A nanobody against a bacterial DUF2853 family protein

The target, a DUF2853 family protein: MTDWAADVKIYRPDADDAAIEGLLKTYRLVMTNRDSAYVAFSDPTELATVKTSFLQKKLGLTDSNEVLDAALAEVGETLKADRTKSRITVYYLLAEKFGKLDLFH

The starting binder, a 122-residue nanobody: QVQLVETGGGLVQAGGSLRLSCAASGNIIKFYRMGWYRQAPGKQRELVAAINSGGFTVYADSVQGRFTISRDNAKNAVYLQMNSLTPEDTAVYFCNAHGSDYEDSRNVYEYWGQGTQVTVSS

Predicted structure:
Amino acid sequence: MTDWAADVKIYRPDADDAAIEGLLKTYRLVMTNRDSAYVAFSDPTELATVKTSFLQKKLGLTDSNEVLDAALAEVGETLKADRTKSRITVYYLLAEKFGKLDLFH
Amino acid sequence: QVQLVETGGGLVQAGGSLRLSCAASGNIIKFYRMGWYRQAPGKQRELVAAINSGGFTVYADSVQGRFTISRDNAKNAVYLQMNSLTPEDTAVYFCNAHGSDYEDSRNVYEYWGQGTQVTVSS
């Protein structure tokens, strides 16, 4: 079983453990499927899905497309050392950026 | 196909040091997240330390400051330097690799070594 929490903590050593566990519970089935466990930042369709399904719907953000796209680009840059970017780590960093980690407690 | 082989385990007295090595077949670890996990009898396997391809590291709270993970991509190897050992560190230590050969690939692989025993006597 892949240790998704370890992946988050590489980038956030003092990460909010409750938020990690809440994200893992919310996306449990997604993370068991290889096709959906990772986010391909080179795929505009996948980024658009993250923006609509996670940022706008799950986090409830009403920010402009420009703000949301910039946040995605910043997360992609932060994770550039990883060839395969964990969906949990992407979602954690996005939720952190917009102050929404407590939604997953 | 990738094989991970751990070496460097053994018996050591409390306060002592050991250095674990994990040699990987092929040149795959350059782009992989590498990790050390341990499992004591009757307990669940737990993360000890991990290092990603960019050199970022994480440690379990119980080993912070005593253990150091490092990687040597030229030798296709990962190391765990373990200092100030206590009997609570007694466990089988496993090397783990997680990653892909291609950027943005959904073909992600995970490999485990067979483990090496570390025993710390009081």

The site includes a helical stretch of the target, with D3, A6, D7, K9, I10 and Y11, and two loop regions, around Y38 to S42 and K80 to K85. The binder meets the helix with residues from CDR1, CDR2 and the framework, while CDR3 makes most of the loop contacts. Numbering is sequential along each chain and follows no antibody scheme. All structures and binding effects described here are computed predictions, not measurements. Each trial is compared with the parent, the best design up to that point.

Trial 1. With N52->R/E110->R, predicted affinity falls sharply. In the parent, N52 of CDR2 rests against target I10 and hydrogen-bonds to target Y11, while E110 of CDR3 only grazes the target's N terminus. The variant cannot be placed reliably. Arginine may be too long for position 52, but either mutation could be responsible.

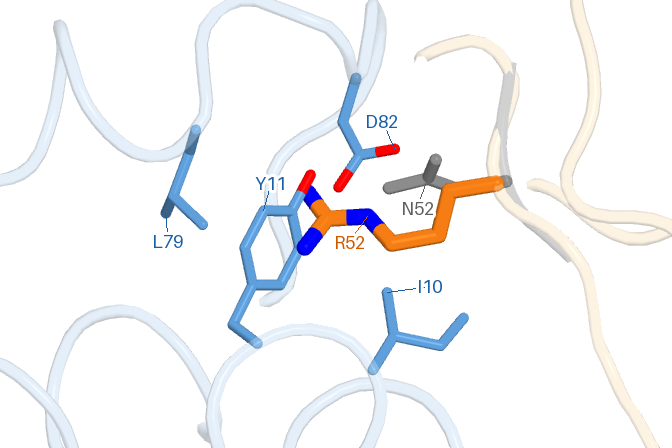
N52->R overlaid on the parent's pose, with the old side chain gray, the new one orange, and target I10, Y11, L79 and D82 blue. In every panel, a dashed line is a polar contact in that particular model; some don't hold up in repeat predictions, and the text doesn't count them.

Trial 2. S53->P/Y109->K leaves predicted affinity about the same. In CDR2, proline replaces serine's hydrogen bond to the target A81 backbone with packing against that residue. In CDR3, K109 brushes target R34, where tyrosine has no lasting contact. New salt bridges to target R83 and K85 may offset packing lost along the helix. The parent is kept.

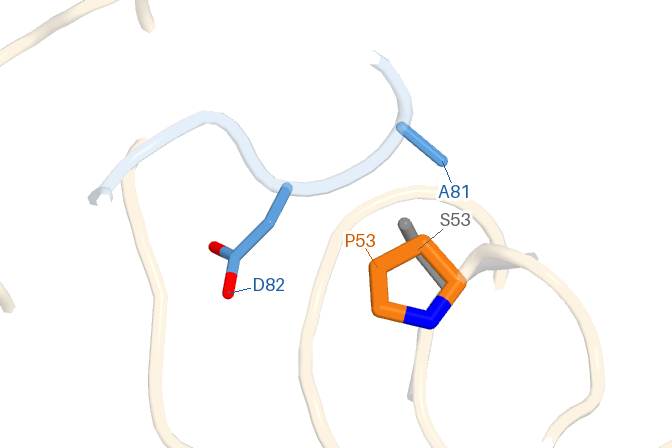
S53->P beside target A81 and D82.

Trial 3. H98->K is expected to hurt. The parent's CDR3 histidine lies against target T2 and Y38 and hydrogen-bonds to the latter. A flexible lysine may replace that ring poorly in this setting, although the variant yields no dependable model to show it.

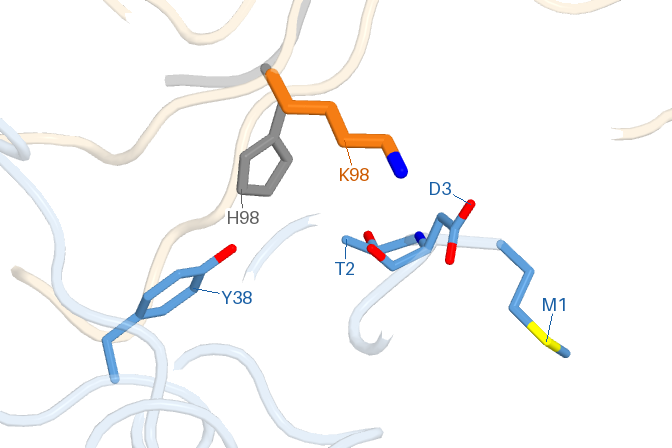
H98->K overlaid on the parent's pose, near target M1, T2, D3 and Y38.

Trial 4. With H98->K/D101->E, predicted affinity rises. K98 only skims target D3 and Y38, and E101, also in CDR3, keeps the backbone hydrogen bond to target R83. Nearby, binder E103 moves its salt bridge from target K85 to R83, and binder S105 gains a backbone hydrogen bond with R83. Since K98 alone is unfavorable, E101 makes the difference in this pairing, perhaps by resettling the loop. Both mutations enter the parent.

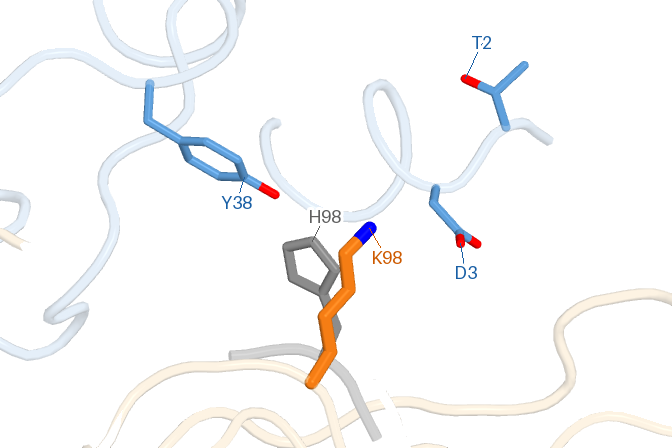
H98->K with target T2, D3 and Y38.

Trial 5. V58->R/N107->R is expected to hurt badly. V58 of CDR2 sits against A6, K9 and I10 on the target helix, whereas N107 of CDR3 has no steady partner. No reliable pose emerges. A long, positive side chain beside target K9 is a plausible cause, though it is not tested alone.

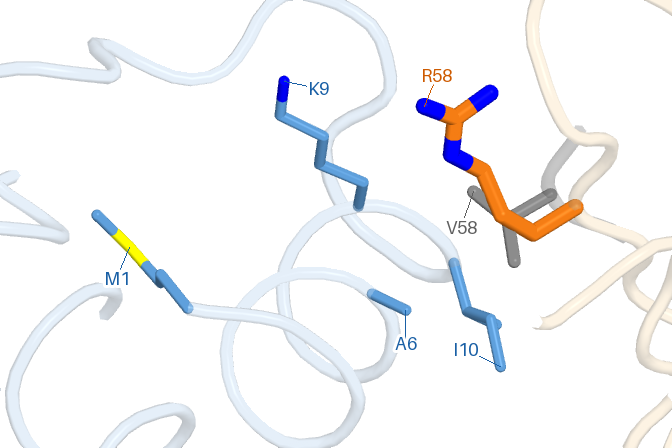
V58->R near target A6, K9 and I10.

Trial 6. For V58->L/N107->Q, predicted affinity falls. Leucine touches the same helix residues as valine, and Q107 just reaches target T84. Binder K98 gains a salt bridge with target D3, but framework Y37 stops packing against that aspartate. The larger leucine may shift the fit along the helix; the two mutations' effects cannot be separated.

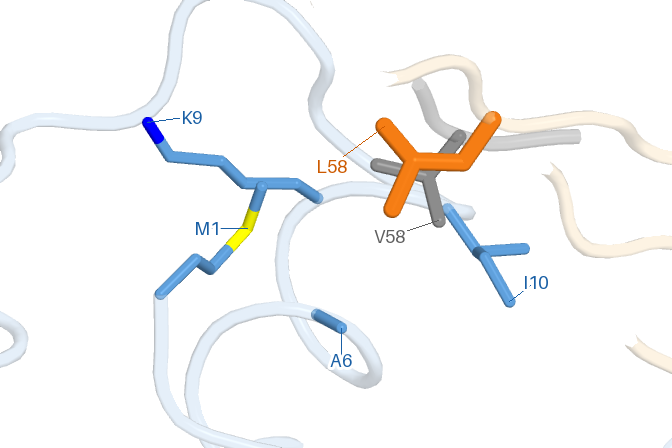
V58->L near target A6, K9 and I10.

Trial 7. S53->G/R106->Q is expected to hurt. Glycine gives up the hydrogen bond to the target A81 backbone, and glutamine removes a CDR3 positive charge lying loosely beside target D35. Either loss could outweigh the hydrogen bond that binder K98 gains to target Y38.

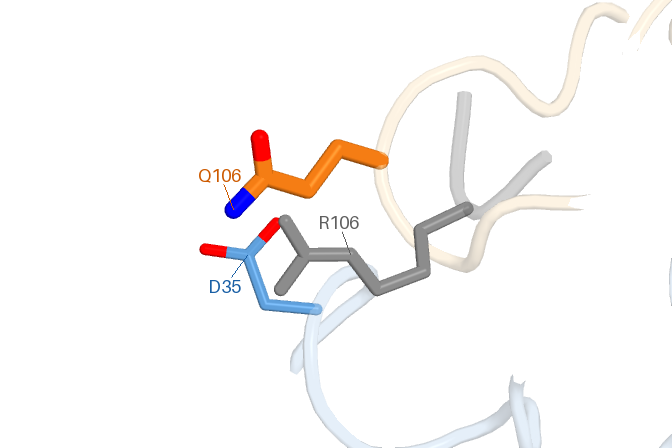
R106->Q beside target D35.

Trial 8. With S100->Q, predicted affinity falls steeply. This CDR3 serine makes only light contact with target R83 and T84, yet its replacement leaves no trustworthy pose. The position may have little room, or a small residue may be needed to shape the loop.

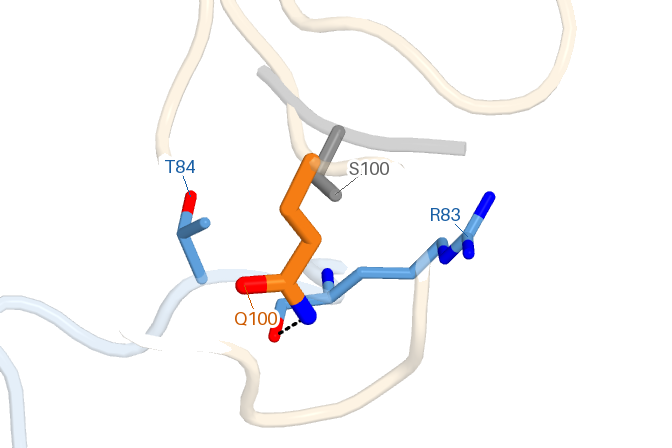
S100->Q beside target R83 and T84.

Trial 9. N52->I/G54->N brings a large fall in predicted affinity. Isoleucine cannot reproduce the asparagine side chain's hydrogen bonding, which links the parent to target Y11, and N54 adds bulk where CDR2 grazes target A81. Both explanations are tentative, because the variant's placement is uncertain.

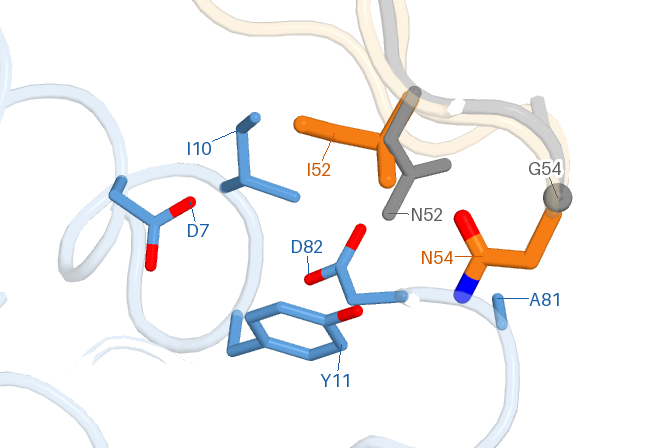
N52->I/G54->N overlaid on the parent's pose, with target D7, I10, Y11, A81 and D82.

Trial 10. V58->I is expected to hurt. Isoleucine still lies against target K9 and I10 but loses A6, and binder N52 no longer packs against target I10. Even one extra carbon appears to disturb how CDR2 sits on the helix, suggesting that shape matters here as well as hydrophobicity.

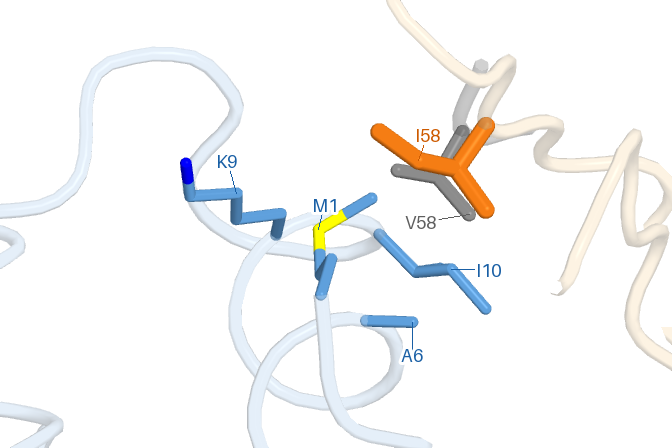
V58->I with target A6, K9 and I10.

Trial 11. Under F31->G/N52->I, predicted affinity falls sharply. Glycine removes the CDR1 ring that rests on target R83, and isoleucine again removes the polar partner of target Y11. The variant has no well-defined pose. Aromatic rings pair well with arginine, so both losses may count.

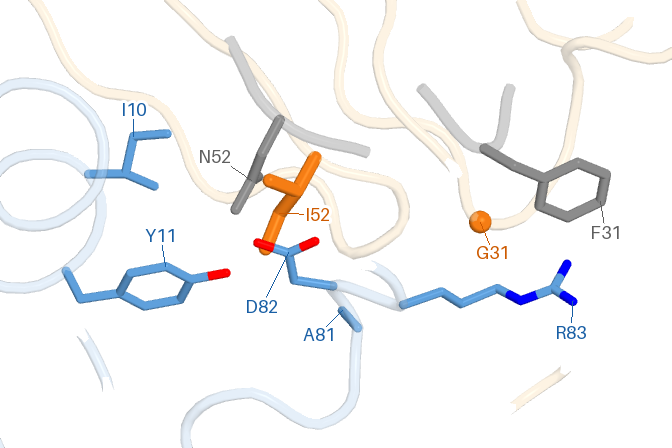
F31->G/N52->I with target I10, Y11, A81, D82 and R83.

Trial 12. K98->F is expected to hurt greatly. The parent's lysine lies loosely near target D3 and Y38, and with phenylalanine the complex cannot be modelled with confidence. Unlike histidine and lysine, this bulky side chain offers no hydrogen bond, which may suit those polar neighbors poorly.

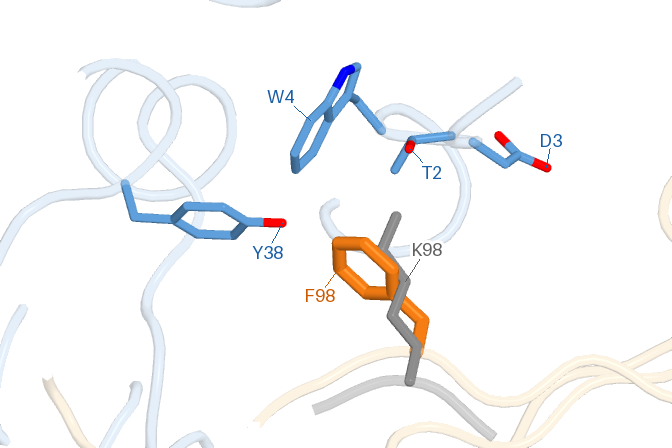
K98->F near target T2, D3, W4 and Y38.

Trial 13. With F56->Q, predicted affinity rises. In the parent this CDR2 phenylalanine leans on target I10, whereas glutamine lies against target Y11. A slimmer, polar side chain may fit better beside the tyrosine, although no new hydrogen bond appears. Q56 joins the parent.

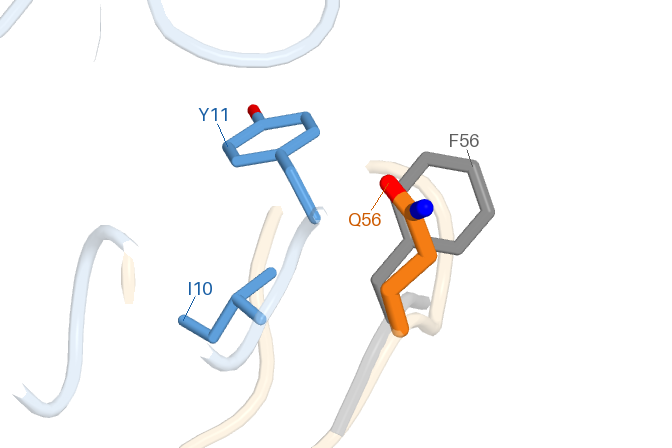
F56->Q beside target I10 and Y11.

Trial 14. D104->G leaves predicted affinity essentially unchanged. The CDR3 aspartate contacts target A40, F41 and S42 and pairs its backbone with that of target R83; glycine instead makes a backbone hydrogen bond to S42. Binder S100 gains a backbone hydrogen bond to R83, and binder E103 switches its salt bridge to target K85. The exchanges seem to cancel, and the parent keeps D104.

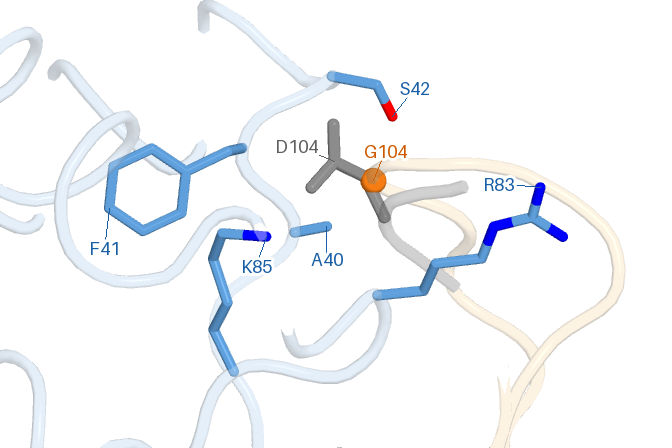
D104->G among target A40, F41, S42, R83 and K85.

Trial 15. S53->D/V58->A is expected to hurt severely. D53 loses the hydrogen bond to target A81, plausibly because a carboxylate cannot donate one. A58 contacts target K9 and I10, where the parent's valine contacts A6 and I10. The salt bridge from binder R33 to target D7 also disappears, as does binder D104's packing against target S42, suggesting a wider disturbance.

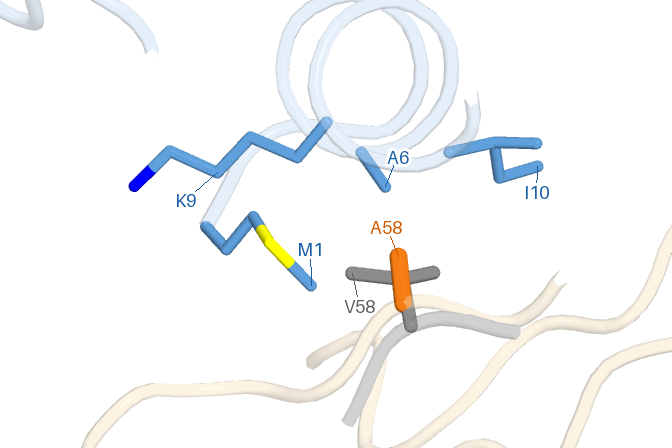
V58->A near target A6, K9 and I10.

Trial 16. With G54->A/D104->G, predicted affinity rises. A54, like glycine, only brushes target A81, but binder N52 now packs against that residue. G104 forms backbone hydrogen bonds with target F41, S42 and R83, and binder K98 and S100 gain hydrogen bonds to target Y38 and R83, respectively. Because G104 alone is neutral, the gain appears to need A54, which may steady CDR2 or act together with the more flexible CDR3. Both mutations are carried forward.

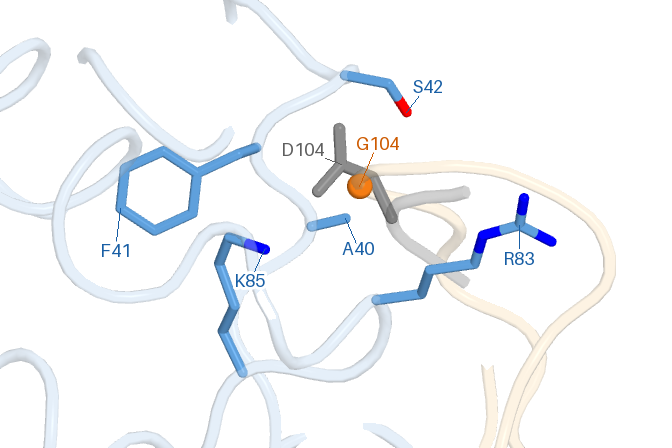
D104->G with target A40, F41, S42, R83 and K85.

Trial 17. For S53->F/V58->A, predicted affinity falls steeply. F53 lies against target A81 and D82 and hydrogen-bonds to A81 through its backbone. However, A58 loses valine's contact with target A6, and binder R33 stops packing against target I10. As in trial 15, alanine may be too small to support the fit on the helix, but both trials also change position 53.

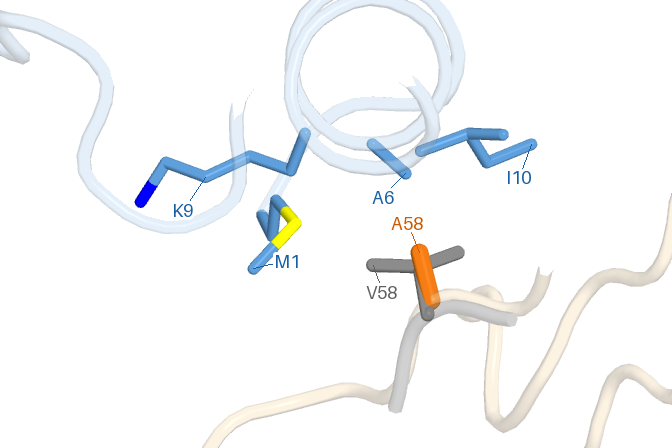
V58->A with target M1, A6, K9 and I10.

The best design is that of trial 16, carrying G54->A/F56->Q/H98->K/D101->E/D104->G. Its predicted affinity is far above that of the start, and its interface is modelled with confidence.

Its sequence: QVQLVETGGGLVQAGGSLRLSCAASGNIIKFYRMGWYRQAPGKQRELVAAINSAGQTVYADSVQGRFTISRDNAKNAVYLQMNSLTPEDTAVYFCNAKGSEYEGSRNVYEYWGQGTQVTVSS

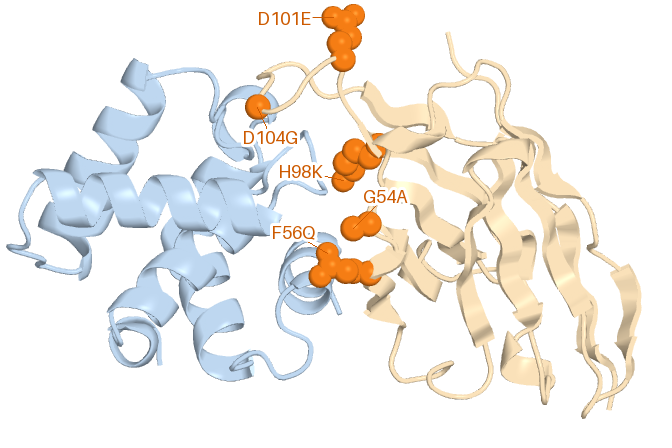
The whole final complex, with the target pale blue, the binder pale orange and side chains that differ from the start as orange spheres.

Along the target helix, the predictions favor a close fit supported by polar contacts. Binder R33 pairs with target D7, binder Y37 hydrogen-bonds to target D3, and the amides of binder N52 and Q56 lie by target Y11. Valine is preferred at binder position 58, against target A6, K9 and I10. Every variant replacing N52 or V58 fares worse, though only V58->I is tested alone.

At the target loops, the predictions favor backbone hydrogen bonds from CDR3, with small residues at binder positions 100 and 104 and glutamate at 101. Around these, binder F31 lays an aromatic ring on target R83, binder E103 answers the charge of target K85, and binder V108 covers target Y38 and T84. Binder position 98 appears to need a hydrogen-bonding side chain, with lysine favored only alongside E101, and the small S53 and A54 suit the approach to target A81. The changes to avoid are added bulk at binder position 100, phenylalanine at 98, and probably arginine or isoleucine at 52 and anything larger or smaller than valine at 58.